# Shaping a nanobody against a bacterial methyltransferase

The surface this nanobody covers on malonyl-(acyl-carrier protein) O-methyltransferase consists mostly of helices and loops, with aromatic and aliphatic side chains lying among charged ones. All structures and outcomes here are computed, not measured.

Target: MAAERIFDDWPDRYDRWFETPIGRLVRAFEGELVLEMLAPRPGERILDVGCGTGIFTADILARGASVVGLDISLPMLRRAQRRAGTAPFAAVAGDMARLPMADSSFDRVASITAIEFFRDGAAAVAELFRVARPGAVIVVASLNRLSPWAERRKAQGQSGEKPIFRDAVFRSPAELLACAPVPGEARTAIHFLKDEDPERAGALEAQGRAERRETGAFVAVRWVKP

Starting nanobody: EVQLVESGGGLVQAGGSLRLSCAASGFTISALTLTWYRQAPGKEREWVAAIIFGGKLLYADSVKGRFTISRDNSKNTVYLQMNSLKPEDTAVYYCNVLVIYGYYEEEDYWGQGTQVTVSS

Co-folded model of the target and the binder:
Amino acid sequence: MAAERIFDDWPDRYDRWFETPIGRLVRAFEGELVLEMLAPRPGERILDVGCGTGIFTADILARGASVVGLDISLPMLRRAQRRAGTAPFAAVAGDMARLPMADSSFDRVASITAIEFFRDGAAAVAELFRVARPGAVIVVASLNRLSPWAERRKAQGQSGEKPIFRDAVFRSPAELLACAPVPGEARTAIHFLKDEDPERAGALEAQGRAERRETGAFVAVRWVKP
Amino acid sequence: EVQLVESGGGLVQAGGSLRLSCAASGFTISALTLTWYRQAPGKEREWVAAIIFGGKLLYADSVKGRFTISRDNSKNTVYLQMNSLKPEDTAVYYCNVLVIYGYYEEEDYWGQGTQVTVSS
């Protein structure tokens, strides 16, 4: 009888790109930015909304926090649980648009590369604020509309080549900040093209960060809940 | 090995119905983007219906209200129910699964196609 092993293969393929030379750098630089902005502390309980296979969840766990990871995909959550091992991680299947969590129940909230698929960004961010305690840091990160990486995805959606991106909303740093009614801070990472020589990517990244470029492929915004 | 096998095409009179199937093996379709495309002779391939993350359904304007995409996770199969068929729906229909690697890269998997011919 054929085994159900085929149900685990897709999340493993997803992770393999992050193990390529350029993919490792992208993961590292995005992780650095997320951790700088989210600033997890030991003992905190943090919500990772749209956690996927738990790549950023692992970064947060390594800082001594506990994580609740939410994603619509059960196969992704199984991979995230496997990645977390014995660390304090709990997986929840759910939709970012209606979080199955109580008001003011998390010390920090992160959502990384999920908001692009929600037309009403303000409503999505309002759910993140709702579940965060007063004074909590909320970080949202996504593909930056000002980057060449976003132009490719937009073109794929507009032409009908990849209908998944037809309704995707790619936001600039300013547009992402505007999803919440409070002031926040925006930064970008990934200041190189996806086909860049890995030996040069680090220097390009350091330069783009030092220049505070707004065109990095990965935009992260940070708010504090009043 | 990833494989997609379409079936259910054929000849049908205008106004008729057909149900296409796409059986997937080598991976689970439940979390993936699933799209039916079609290509008429001498024309570019065009999408007609998709299931994307969260179960959201997308339809091209030309088929909206007539075609229904669905899936059966227990059978690892995608369906396209085509009602009120018109001669302009004549095409080879392809099942597609999109795999996105690290958000920035992707790979398509295609079936061999199944012919749909709608006669007047």

Numbering runs sequentially along each chain, without an antibody scheme. Substituted residues are always the binder's, and the partners they touch are the target's. Each step modifies the baseline, the best design so far.

## Step 1

S30->H/T33->S/T35->Y/I100->A alters CDR1 and CDR3. T33 rests on target I164 and T35 on P163, while S30 and I100 make only glancing contact.

The variant ranks far worse. It cannot be placed reliably on the target, so the cause is uncertain, though a bulky tyrosine may crowd P163.

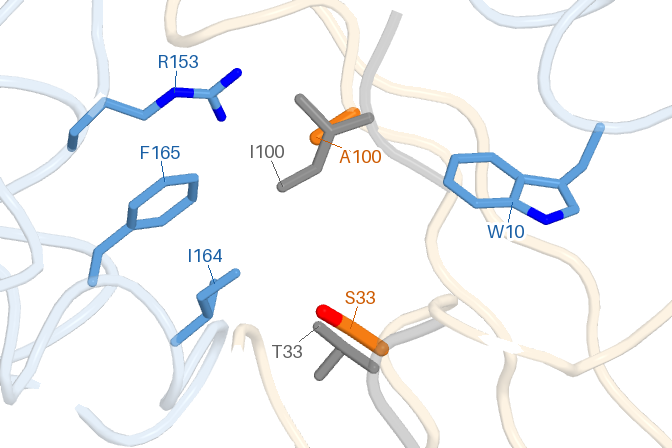
I100->A and T33->S near target I164 and F165, with old side chains gray, new ones orange and target residues blue. The close-ups each come from a single predicted structure, whose polar contacts are dashed; the discussion ignores those that don't recur across predictions.

## Step 2

Y101->K/D108->Q replaces a CDR3 ring lying against target R13 and W17, and an acid paired with K162.

Computed binding goes down. K101 only brushes the target, and Q108 touches K162 without a salt bridge. Lost ring packing or lost charge pairing could each be responsible.

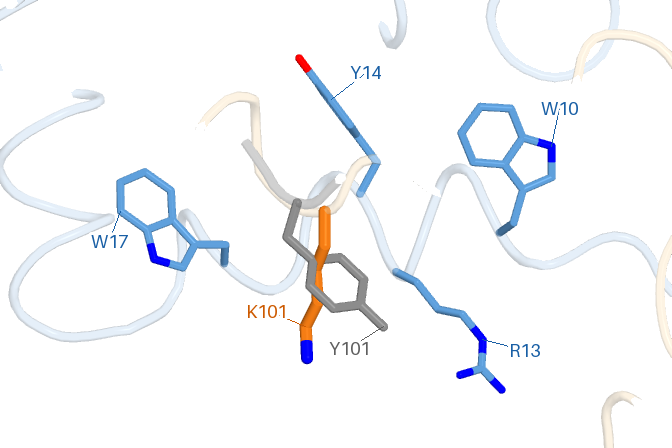
Y101->K beside target R13, Y14 and W17.

## Step 3

In G54->F/E105->D, the CDR2 glycine hardly reaches target I72, and the CDR3 glutamate contacts W17 and pairs with K194.

The design ranks better and becomes the baseline. F54 covers I72 and F117, while D105 keeps the salt bridge and adds a backbone hydrogen bond to R153. Binder Y103 also gains a hydrogen bond to target E30. Added hydrophobic burial and a resettled CDR3 are both plausible causes.

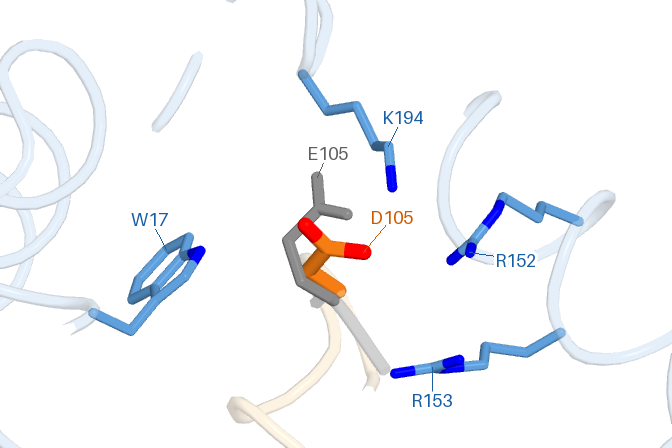
E105->D among target W17, R153 and K194.

## Step 4

F27->Y/I52->L/L58->R/Y101->F spans all three CDRs. F27 grazes target D8 and W10, I52 sits on I164, L58 on P163, and Y101 on Y14 and W17.

The set is predicted to strengthen binding and is carried forward. Y27 settles on D9 and W10, L52 extends to D167, R58 forms a salt bridge with D167, and F101 meets R13 and Y14. The backbone of binder T28 now hydrogen-bonds to D9. Charge pairing and a closer CDR1 probably help, but neither is isolated.

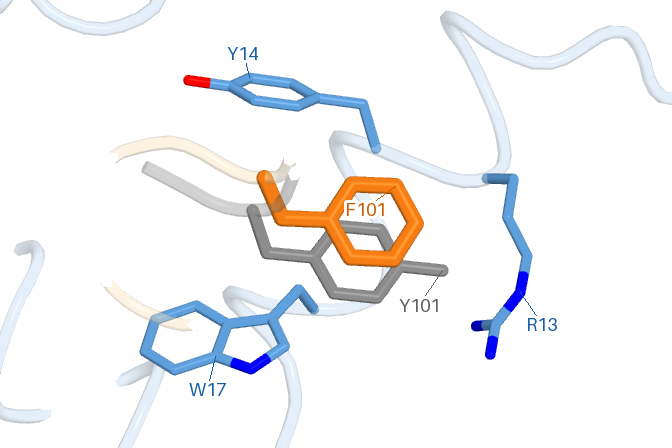
Y101->F against target R13, Y14 and W17.

## Step 5

T33->V/L52->G/Y104->D/E106->P changes two residues touching target I164 and two in CDR3. Y104 lies against W17, F18 and V26 and hydrogen-bonds to E30; E106 pairs with R152 and R153.

Computed binding drops sharply, and no dependable pose emerges. Removing a ring and salt bridges while proline constrains the backbone may unseat CDR3.

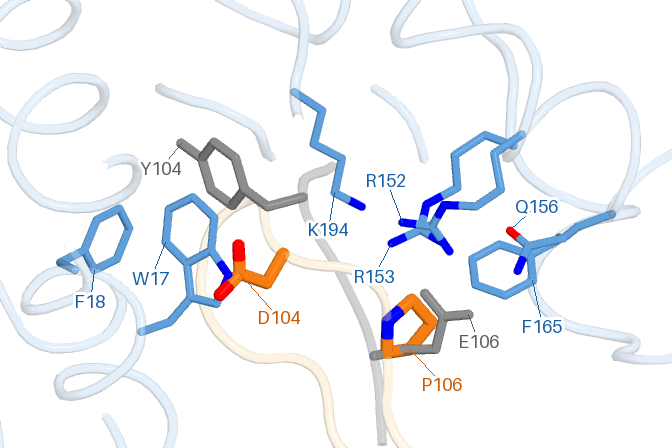
Y104->D and E106->P, laid onto the earlier design's pose, near target W17, R152 and R153.

## Step 6

Before G26->L/T28->L/F53->H/L98->D, G26 is peripheral and T28 hydrogen-bonds to target D9 and W10. F53 covers F117 and I164, and L98 contacts K162 and F165.

This combination ranks far worse, with no trustworthy model of the complex. One possible cost is burying polar groups at positions 53 and 98.

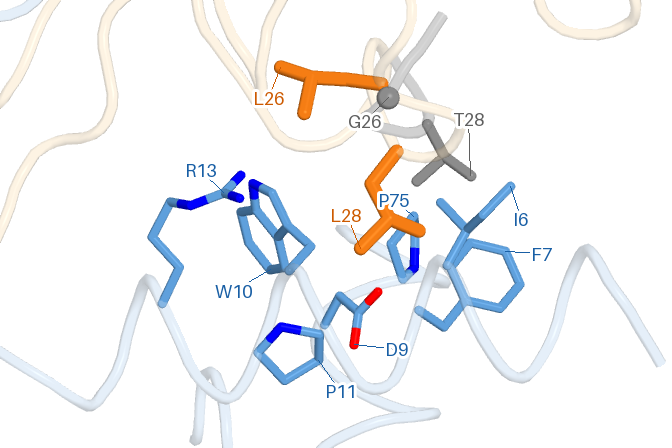
T28->L and G26->L near target D9, W10 and P75.

## Step 7

S30->Q/R58->K/I100->L/Y104->S involves a lightly engaged serine, the partner of target D167, an isoleucine on I164 and F165, and the tyrosine spanning W17 to E30.

The substitutions are predicted to weaken binding. K58 keeps the salt bridge and L100 still finds hydrophobic partners. S104 retains its backbone bonds but loses F18, V26 and E30, making the missing ring the likeliest cause.

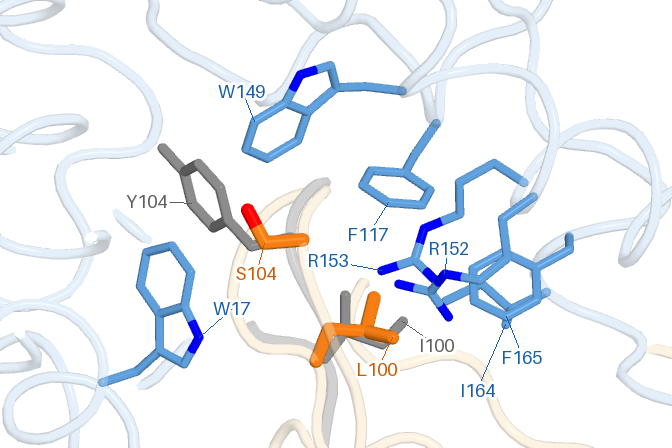
Y104->S and I100->L with target W17, F117 and F165.

## Step 8

Y27->P/F53->Y/Y103->L/Y104->T exchanges aromatic residues. Y27 lies on target D9 and W10, and F53 on F117 and I164. Both CDR3 tyrosines hydrogen-bond to E30, Y103 from a pocket lined by T113, L143, W149, A217 and F218.

The result ranks worse. P27 and Y53 keep their partners, but neither L103 nor T104 reaches E30, suggesting that shorter side chains cannot span this site.

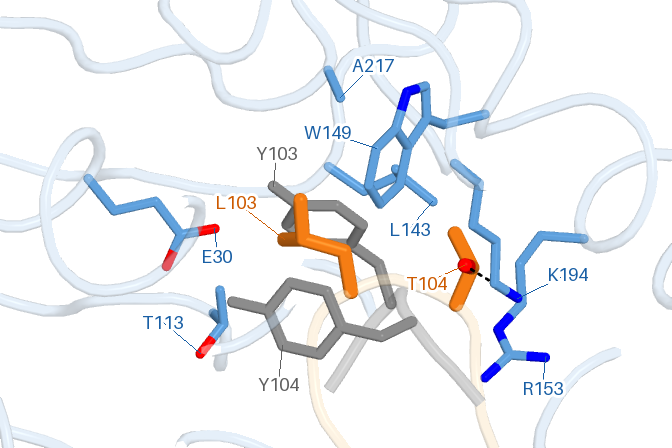
Y103->L and Y104->T among target E30, L143 and W149.

## Step 9

Y27->R/S30->G stays within CDR1, where Y27 leans on target D9 and W10 and S30 skims W10 and P75.

The pair is predicted to destabilize the complex greatly. R27 forms a salt bridge with D9 but also approaches the positive R13, and G30 has no lasting contact. Repulsion or a looser loop may outweigh the new pairing.

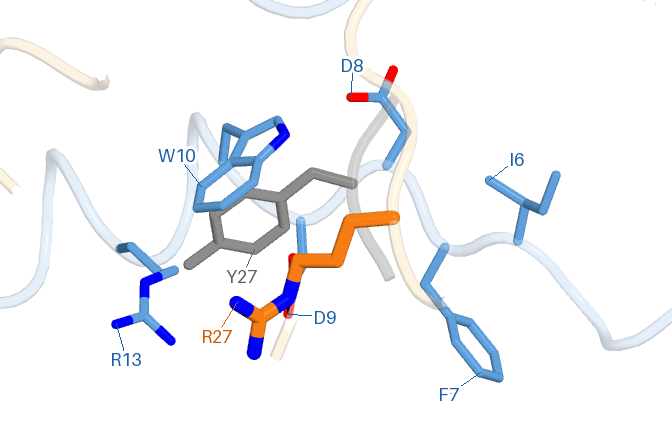
Y27->R beside target D9, W10 and R13.

## Step 10

G26->W/Y103->F changes a glycine at the rim and the pocket tyrosine bonded to target E30.

Computed binding falls steeply. W26 makes little contact, while F103 loses E30 and shifts toward E116, F117 and F170. The hydroxyl probably holds the ring in place, although tryptophan may also disturb CDR1.

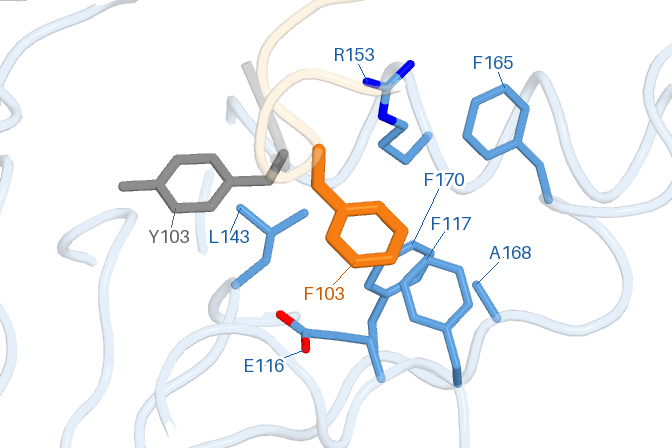
Y103->F with target E116, F117, L143 and F170.

## Step 11

Y27->F/T28->S/A31->G/Y103->N alters the CDR1 contacts with target D9, W10 and S73, along with the pocket tyrosine.

The variant ranks below the baseline. F27 and S28 hold W10 but release D9, and G31 only grazes S73. N103 bonds to E116 and gives up most of the pocket, so polarity without a ring seems insufficient.

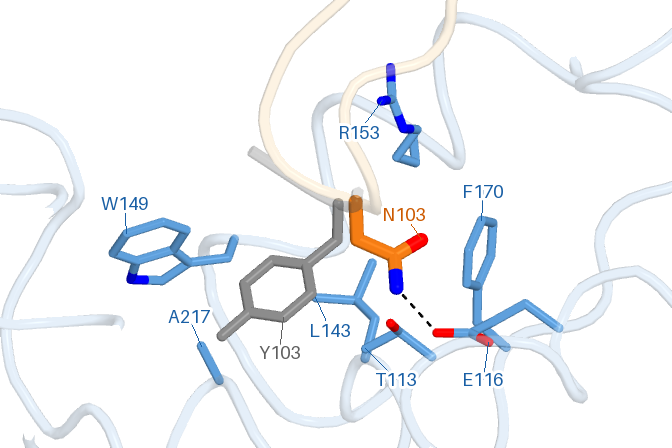
Y103->N near target E116, L143 and W149.

## Step 12

In A31->S/L32->E/L98->I/F101->M, the outgoing A31 touches target S73, L32 touches W10, L98 meets K162 and F165, and F101 meets R13 and Y14.

Binding is predicted to weaken considerably. I98 loses F165, M101 loses Y14, and E32 puts a charge against W10, while binder T28 loses its backbone bonds. Poorer hydrophobic packing is a likely common thread.

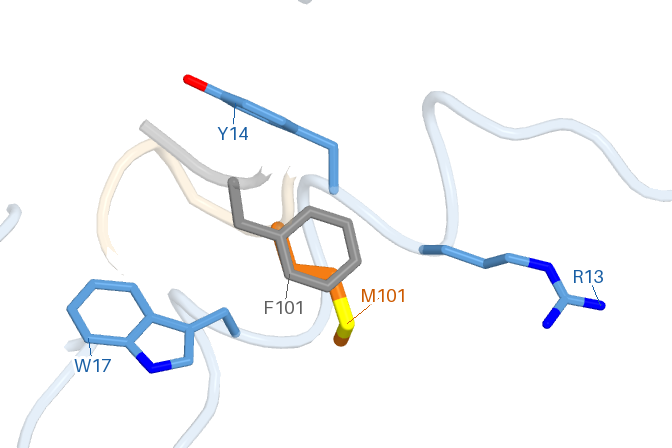
F101->M beside target R13, Y14 and W17.

## Step 13

L32->V/L98->V shortens two leucines, the first on target W10 and the second on K162 and F165.

The design ranks far worse. V32 still touches W10, but V98 loses F165 and scarcely reaches K162. As in step 12, a beta-branched residue at 98 appears to lack leucine's reach, though position 32 changes both times.

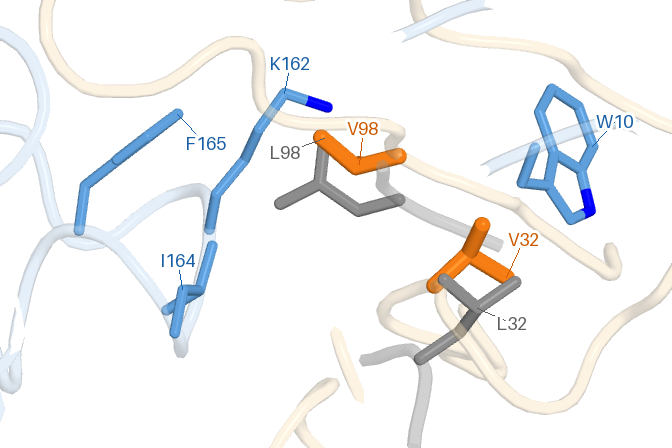
L98->V and L32->V with target W10, K162 and F165.

## Step 14

Y27->V/A31->P/L52->I/R58->K affects CDR1 residues on target D9, W10 and S73, and CDR2 residues on I164 and D167.

Computed binding goes far down. P31, I52 and K58 preserve their contacts, whereas V27 nearly disengages and the backbone of binder T28 trades D9 and W10 for D8. A displaced CDR1, caused by valine or proline, is a reasonable inference.

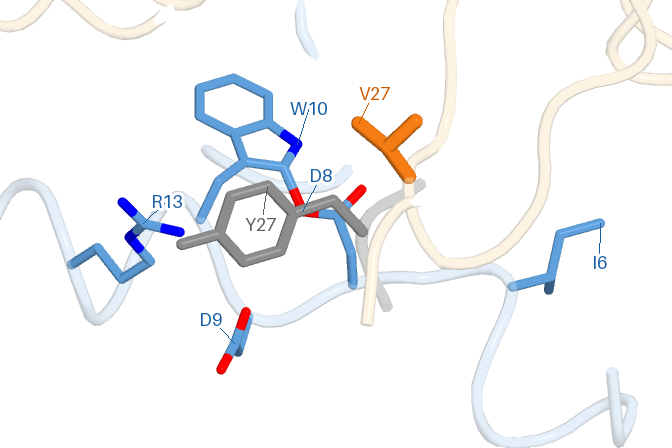
Y27->V near target D8, D9 and W10.

## Step 15

With T28->M/T33->N/F101->Y/Y104->F, the residues replaced contact target D9 and W10, I164, R13 and Y14, and the patch around E30, respectively.

The set is predicted to destabilize the complex. N33 stays on I164 and Y101 adds a hydrogen bond to R13, but M28 loses its bonds to D9 and W10, and F104 has no hydroxyl for E30. Those losses probably dominate.

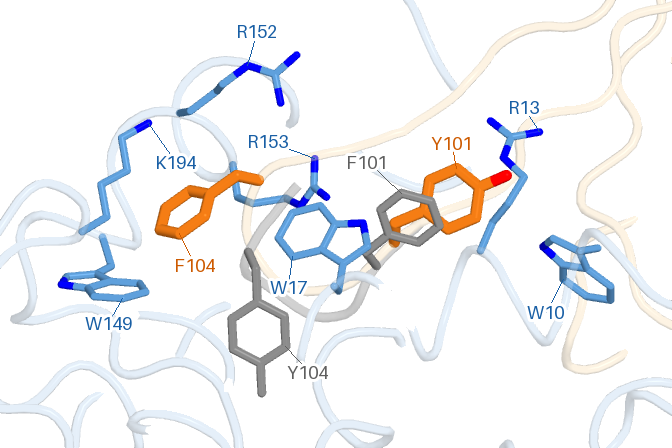
Y104->F and F101->Y among target R13, W17 and W149.

## Step 16

Y27->M/S30->L/L32->F/D105->N changes three residues around target W10 and an aspartate whose backbone bonds to R153.

It ranks worse. L30 gains packing on P75, F32 stays on W10 and N105 bonds to K194, but M27 leaves D9 and W10, and binder T28 loses its backbone bonds. Again, CDR1 seating may be the problem.

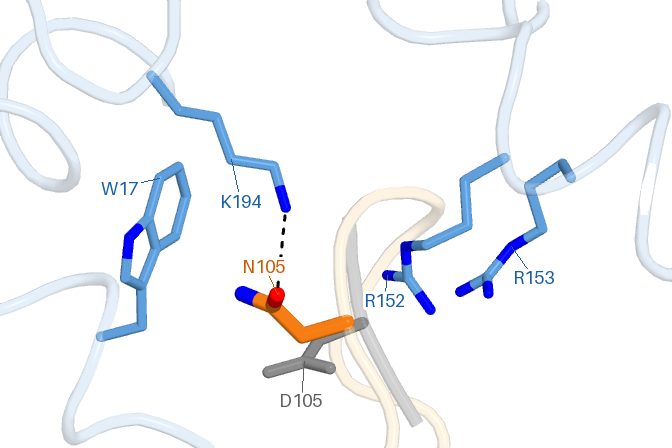
D105->N beside target R153 and K194.

## Step 17

In S30->D/A31->G/T33->V/V99->I, S30 lightly touches target W10 and P75, A31 rests on S73, T33 on I164, and V99 on W10.

Computed binding goes up, and the substitutions are kept. D30 packs against P75 and bonds to W10 through its backbone. G31 eases off S73, while V33 and I99 keep their partners with more hydrophobic side chains. A snugger fit around W10 may explain the gain. V33 and G31 also appeared in lower-ranked variants, a reminder that a group's outcome says little about each member.

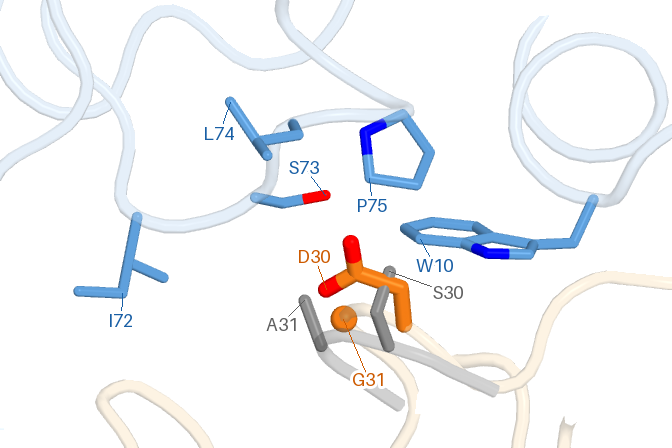
S30->D and A31->G near target W10, S73 and P75.

## What the target wants

The best design combines steps 3, 4 and 17 and ranks far better than the start.

Final nanobody: EVQLVESGGGLVQAGGSLRLSCAASGYTIDGLVLTWYRQAPGKEREWVAAILFFGKLRYADSVKGRFTISRDNSKNTVYLQMNSLKPEDTAVYYCNVLIIFGYYDEEDYWGQGTQVTVSS

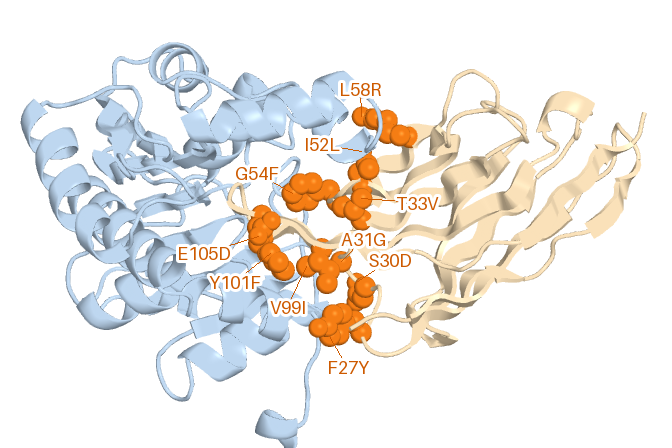
The final complex, target pale blue and binder pale orange, with side chains that differ from the start as orange spheres.

In CDR3, the predictions favor tyrosines at 103 and 104, whose rings cover hydrophobic surface while their hydroxyls reach target E30. They also favor leucine at 98, an aromatic ring at 101, and acids at 105, 106 and 108 facing target K194, R152, R153 and K162.

In CDR1, the preferred arrangement has Y27 on target D9 and W10, backbone bonds from T28 and D30, and L32 joining CDR3's I99 against W10. CDR2 fares best with hydrophobic residues at 52 to 54 and a positive charge at 58 for target D167.

The predictions argue against shrinking either CDR3 tyrosine or removing its hydroxyl, placing charges on hydrophobic contacts, and disturbing binder T28's backbone bond to target D9, which many lower-ranked variants lose. Because the substitutions come in groups, each of these preferences remains an inference.